Shaping a minibinder against MltG

The binder covers a surface of the bacterial endolytic transglycosylase MltG made of helices and loops, where exposed hydrophobic side chains lie among charged residues and accessible backbone groups. The binder has 67 residues arranged in three helices. Nothing here was measured: every structure and outcome comes from a computational prediction.

Target sequence: MMLAQYQFETLSLDYSFADGKGLSHYDILKIASLIEKEAYIADERALISAVIHNRLDIDMALGIDAALCYFLDKWENDLTLTDLETDTEYNTRLYAGLPPTPICNTGLASIEAALHPADVEYLYFVVNDSEKHTHAFANTLEEHERNISETK

Starting binder: QEVDEEELAAAGVRIYRRLRENGQSEENAKYRFRDFVFSRGYERLRKDAESAAELASRFQRILEEAQ

In the starting model, the binder's first helix lies along target E85, D87, L94 and Y95, and the loop after it meets the backbone of target D59 and A61. The second helix reaches target M60, L84 and R93, as well as the target helix bearing L141, H144, E145 and I148. Each variant is built on and compared with the reference, meaning the best design so far. Mutations always refer to the binder.

The first variant is R32->L + R46->D. In the second helix, R32 rests against target A61, close to the like charges of target R55 and R93. Loop residue R46 touches target K152 and hydrogen-bonds to the backbone of T151. The pair is expected to strengthen the complex greatly. L32 keeps the A61 contact, while D46 has no lasting partner. Relief of charge repulsion at position 32 is a plausible reason, although neither mutation is tested alone. Both are carried into the new reference.

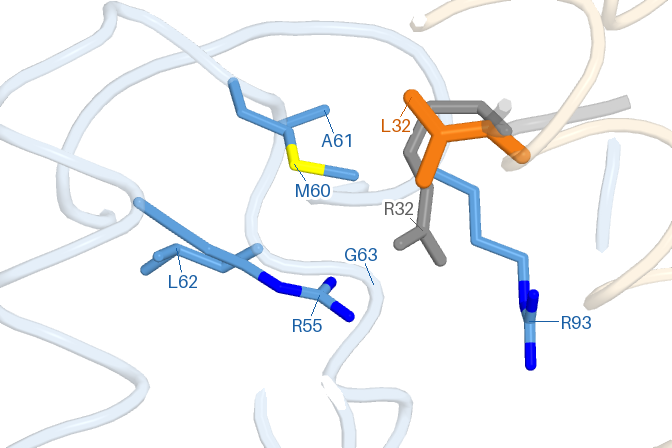
R32->L is shown with the old side chain in gray, the new one in orange, and target residues including R55, M60, A61 and R93 in blue. Here and below, any dashes link polar atoms that lie close in one sampled model; the text follows the consensus of the predictions, so the two can differ.

I15->F changes a first-helix residue that sits against target E85 and L94. Predicted affinity decreases relative to the reference. The phenylalanine keeps L94 but trades E85 for target R93, and binder L19 loses its own contact with R93. The larger ring probably disturbs packing that suits isoleucine, so I15 stays.

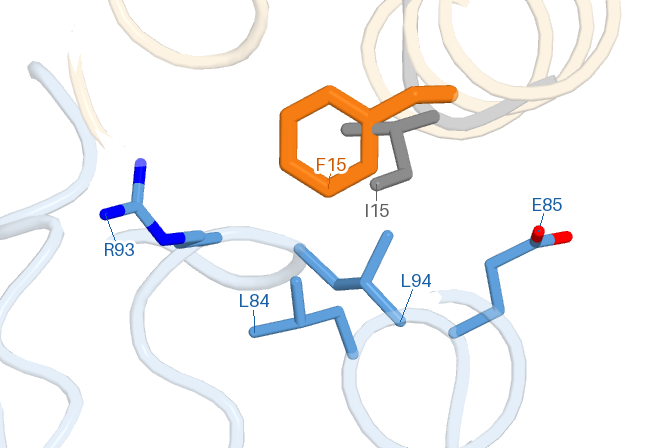
I15->F is shown beside target L84, E85, R93 and L94.

R14->K + N22->Q + L32->V spans two helices. R14 packs against target E85 and forms a salt bridge with it, N22 hydrogen-bonds to the backbone of target L94 and touches Y95, and L32 contacts target A61. With these mutations, the binder is expected to bind much less tightly. K14 retains only the salt bridge, Q22 retains only the Y95 contact, and V32 meets target R93 instead of A61. Several small losses may add up, but their shares cannot be separated.

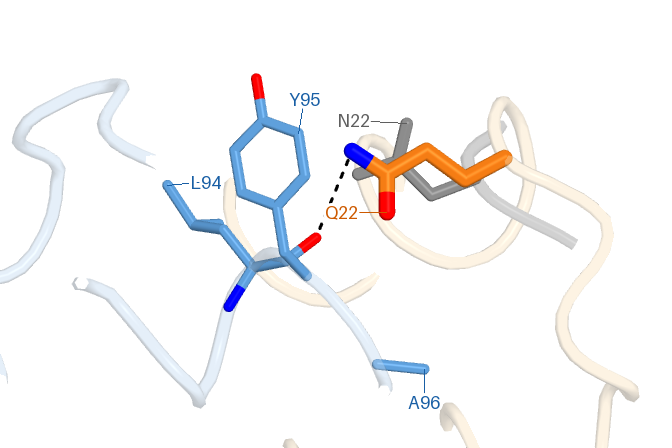
N22->Q is shown with target L94, Y95 and A96.

N22->Q + Y31->W again alters the partner of target L94 and Y95, together with a second-helix tyrosine that hydrogen-bonds to target R55 and lies against M60, Y124, L141 and H144. The prediction marks this variant as affinity-lowering. Here Q22 preserves both of the asparagine's interactions. W31 touches R55 without the hydrogen bond and loses H144. That suggests a poorer fit for the bulky indole, though the longer side chain at 22 may also carry a cost.

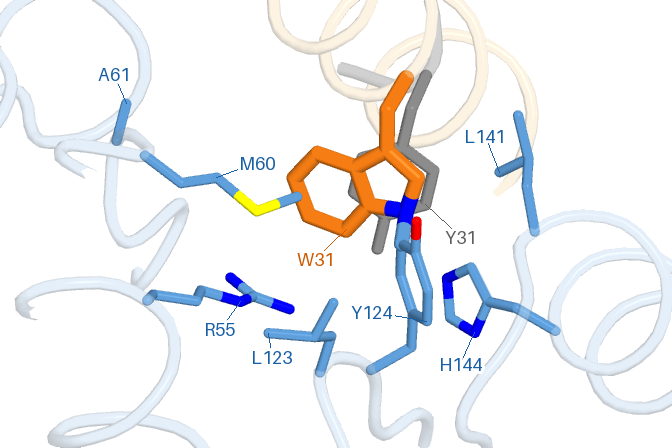
Y31->W is shown among target R55, M60, Y124, L141 and H144.

N22->E + Y31->R + F36->L changes the same two positions and adds F36, which leans on target L84 and R93 from the second helix. Modelled binding is severely impaired. The binder can no longer be placed reliably, so there are no new contacts to interpret. An arginine near target R55 could bring repulsion, and glutamate lacks asparagine's hydrogen-bond donor, but these are inferences from the reference structure.

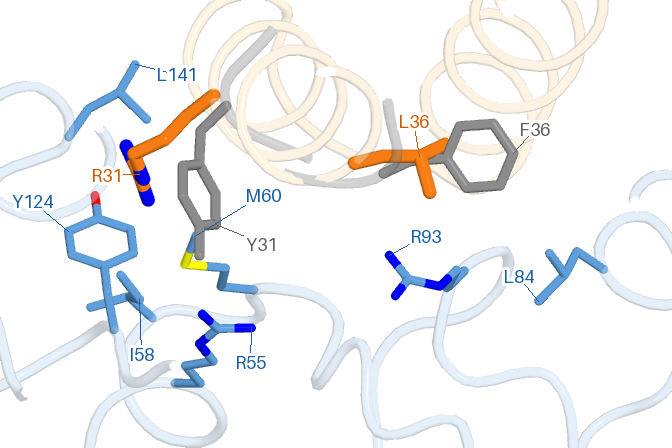
Y31->R + F36->L is shown with the variant laid onto the earlier design's pose, near target R55, M60, L84, R93 and L141.

Q24->R alters the loop between the first two helices, where glutamine hydrogen-bonds to the backbone of target D59 and A61 and touches M60. With this mutation included, the binder is predicted to fall far short of the reference. R24 keeps the D59 backbone bond, adds a salt bridge to D59 and reaches target A96, but gives up A61 and M60. An exposed salt bridge apparently cannot replace the close fit of an amide against this target loop.

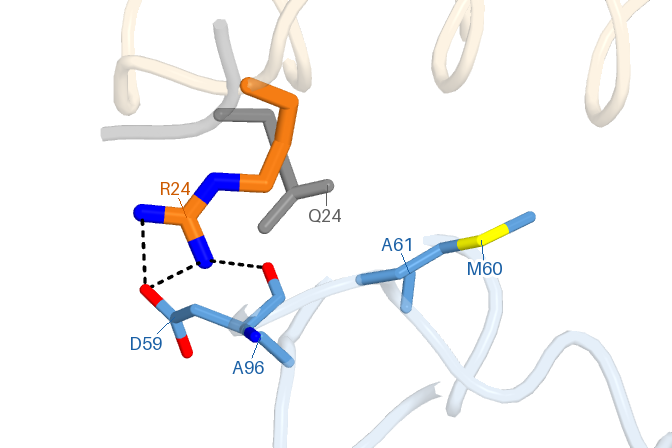
Q24->R is shown against target D59, M60, A61 and A96.

In R40->L + D46->Q + A53->E, only the first position has steady target contacts. From the second helix, R40 forms salt bridges with target D65 and E76, bonds to the E76 backbone and touches L84. D46 lies in a loop and A53 in the third helix. The combination is expected to strengthen the complex. L40 only grazes target L81 and L84, and neither Q46 nor E53 finds a stable partner. Elsewhere some contacts go and others appear, including a hydrogen bond from binder N28 to the backbone of target I58. The contacts do not readily explain the gain. All three mutations enter the reference.

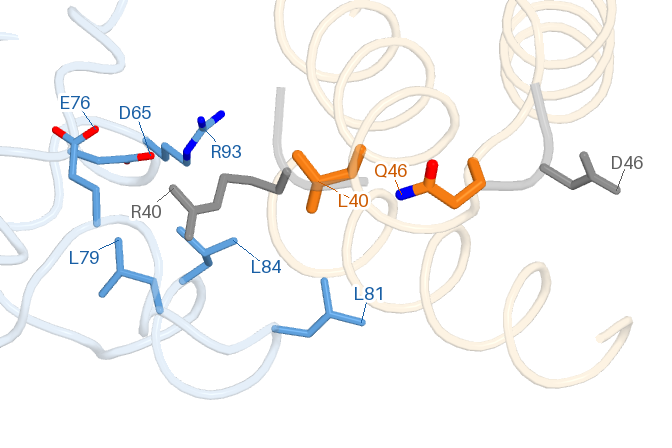
R40->L + D46->Q is shown with target D65, E76, L81 and L84.

N22->V + D35->N replaces the asparagine bonded to the backbone of target L94, along with a second-helix aspartate that hydrogen-bonds to target H144 and touches L141. Computed affinity drops sharply relative to the reference, and the model finds no dependable arrangement of the complex. Valine cannot make a side-chain hydrogen bond, while asparagine at 35 removes a negative charge. Either change, or both, could be responsible.

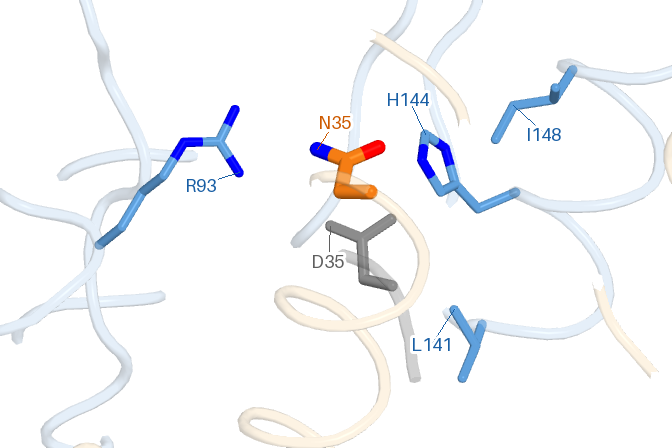
D35->N is shown with target R93, L141, H144 and I148.

Y42->R affects the far end of the second helix, where tyrosine lies against target I148 and S149 and bonds to the S149 backbone. With this mutation, the binder is expected to bind less tightly. R42 still touches I148 and hydrogen-bonds to the backbone of target I148 and T151, but it leaves S149. The aromatic ring probably covers this patch better than a flexible, charged chain does.

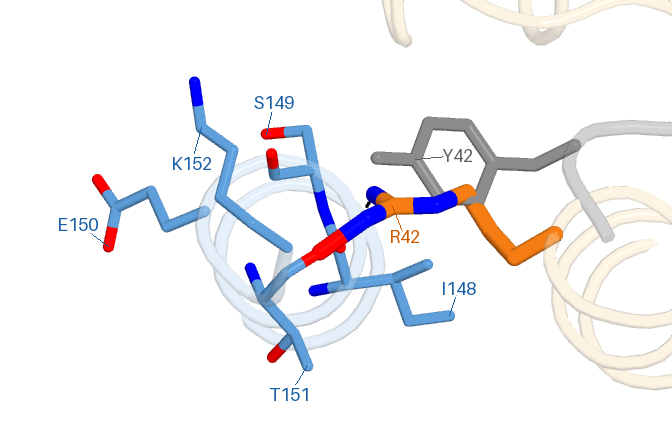
Y42->R is shown beside target I148, S149 and T151.

R14->Q + Q24->G + D35->L changes the salt-bridge partner of target E85, the loop residue bonded to target D59 and A61, and the hydrogen-bond partner of target H144. Predicted binding is greatly impaired, and the binder's placement becomes uncertain. Removing polar anchors from three parts of the interface at once is a likely cause, and glycine may also loosen the loop.

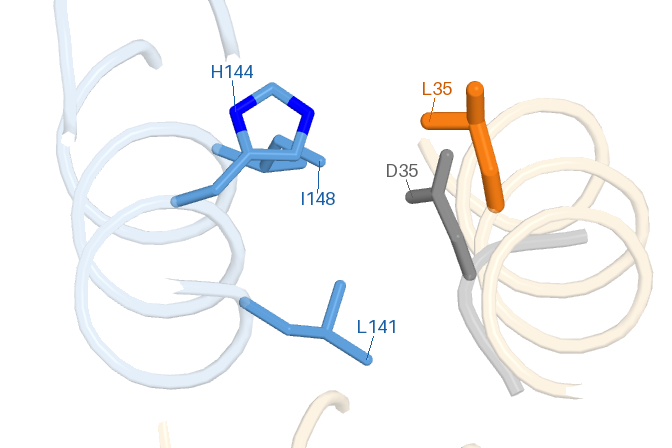
D35->L is shown near target L141, H144 and I148.

N22->R changes only the first-helix asparagine that meets target L94 and Y95. The variant is predicted to underperform the reference. R22 keeps both interactions and adds a hydrogen bond to Y95 and a salt bridge with target D87. Among other shifts, however, binder R18 stops packing against D87 and binder N28 loses its bond to target I58. The long arginine may crowd its neighbour, so a residue's own contacts are an incomplete guide to its value.

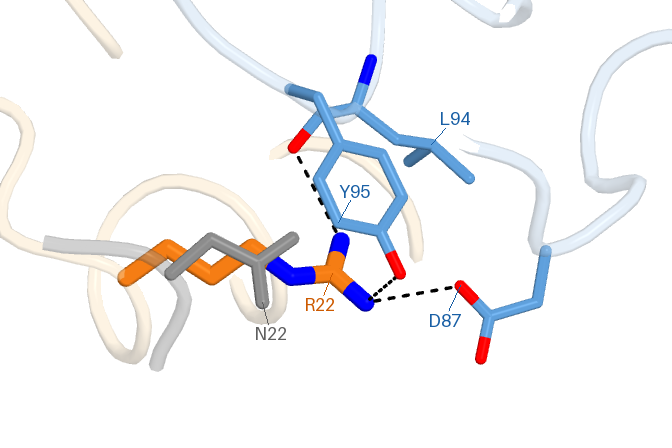
N22->R is shown with target D87, L94 and Y95.

I15->S + R34->F + F38->H involves both main helices. I15 contacts target E85 and L94, R34 touches target L141 and pairs with E145, and F38 covers target E145 and I148. The set is expected to weaken the complex substantially. S15 makes no persistent contact, F34 merely brushes E145, and H38 keeps only I148. Lost hydrophobic packing and the missing salt bridge could both contribute.

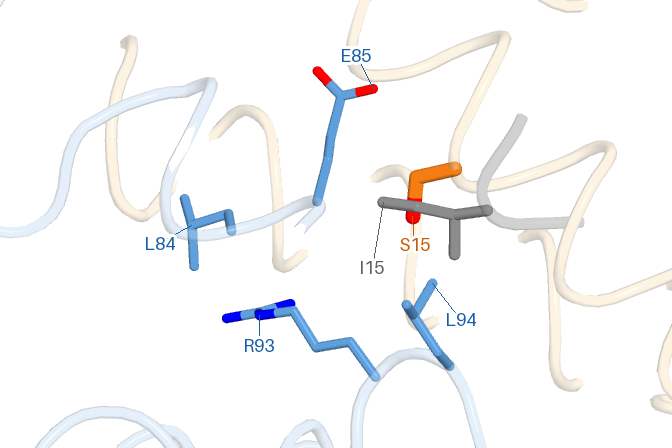
I15->S is shown beside target L84, E85, R93 and L94.

F38->L + L40->I + R44->A stays within the second helix. F38 lies on target E145 and I148, L40 lightly touches target L81 and L84, and R44 bonds to the backbone of target L79. Predicted affinity increases over the reference. L38 keeps both partners, I40 settles against L84, and A44 has no steady contact. Binder S39 and R18 gain hydrogen bonds to target R93 and Y95, respectively, while a few contacts elsewhere disappear. The helix may sit better overall, though no single mutation can take the credit. This variant becomes the reference.

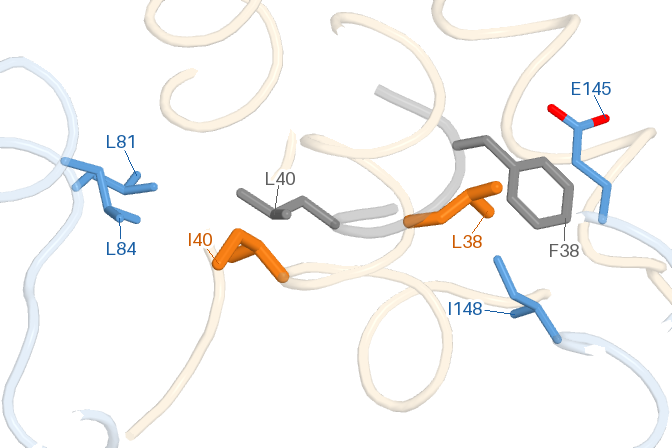
F38->L + L40->I is shown with target L81, L84, E145 and I148.

Q24->R is now made in this updated reference, where glutamine still engages target D59, M60 and A61. The binder is expected to bind less tightly. As before, arginine gains a salt bridge to D59 and contact with target A96 at the expense of M60 and A61. Binder D35 also loses its bond to target H144. Seeing the same direction in two backgrounds supports a preference for glutamine here.

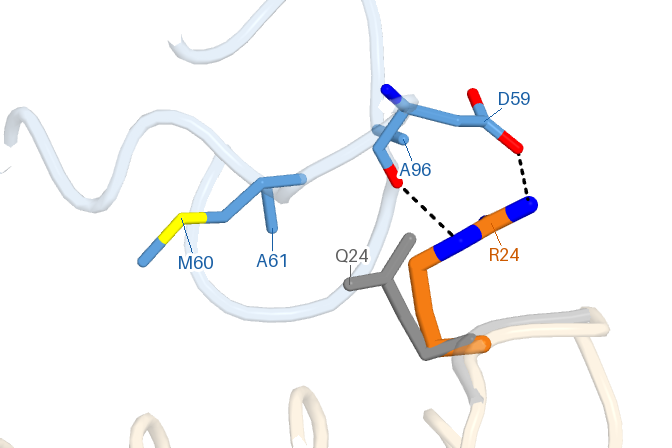
Q24->R is shown alongside target D59, M60, A61 and A96.

I15->W returns to the isoleucine that rests on target E85 and L94. The prediction classes it as affinity-lowering. W15 touches target L84, R93 and L94 and bonds to the R93 backbone, but loses E85, just as phenylalanine does. The site seems to suit a medium aliphatic side chain better than a large ring.

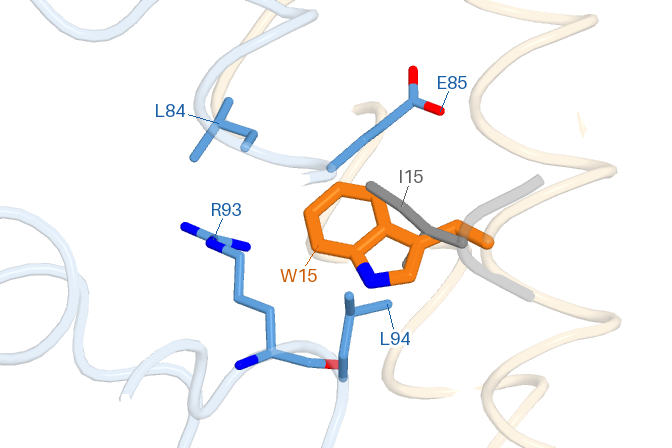
I15->W is shown among target L84, E85, R93 and L94.

Y31->D replaces a second-helix tyrosine whose only steady partner in the current reference is target L141. Modelled binding is improved. D31 keeps that contact, and binder R34 regains its own packing against L141. A small acidic residue may suit the neighbourhood of target R55, which would also fit the results for variants carrying bulky tryptophan or positive arginine. No salt bridge to R55 appears, however, so the explanation is tentative. The mutation is kept.

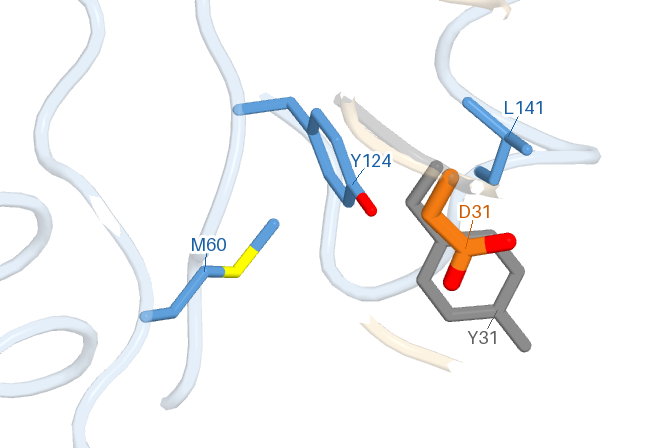
Y31->D is shown with target M60, Y124 and L141.

This last reference is the best design overall. It differs from the start by Y31->D + R32->L + F38->L + R40->I + R44->A + R46->Q + A53->E. Its interface is modelled with confidence, and it is predicted to bind far better than the starting binder.

Final binder: QEVDEEELAAAGVRIYRRLRENGQSEENAKDLFRDFVLSIGYEALQKDAESAEELASRFQRILEEAQ

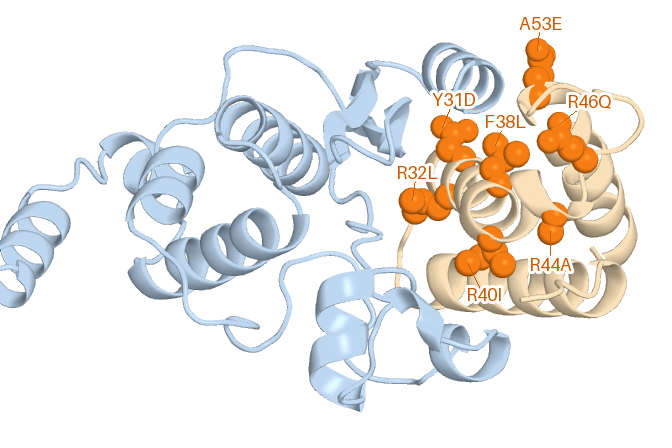
The whole final complex is shown with the target in pale blue, the binder in pale orange, and the side chains that differ from the start as orange spheres.

On the binder's first helix and loop, the predictions favor a medium aliphatic residue, I15, against target L94, with R14 and R18 paired to target E85 and D87. They favor the neutral amides N22 and Q24 for hydrogen bonds to the target backbone at L94, D59 and A61.

On the second helix, they favor a small acidic residue at 31 and leucine at 32, the latter against target M60 and A61. In the preferred design, F36 and I40 cover target L84, L38 and Y42 cover target I148, and R34 and D35 provide polar links to target E145 and H144. Apart from positions 31 and 42, these second-helix preferences rest on mutations made in combination.

The predictions argue against large aromatics at binder position 15, arginine at 22, 24 or 42, and probably positive charge at 31 or 32 near target R55. Above all, they favor side chains that fit the local shape and preserve the backbone hydrogen bonds over longer ones that merely reach more partners.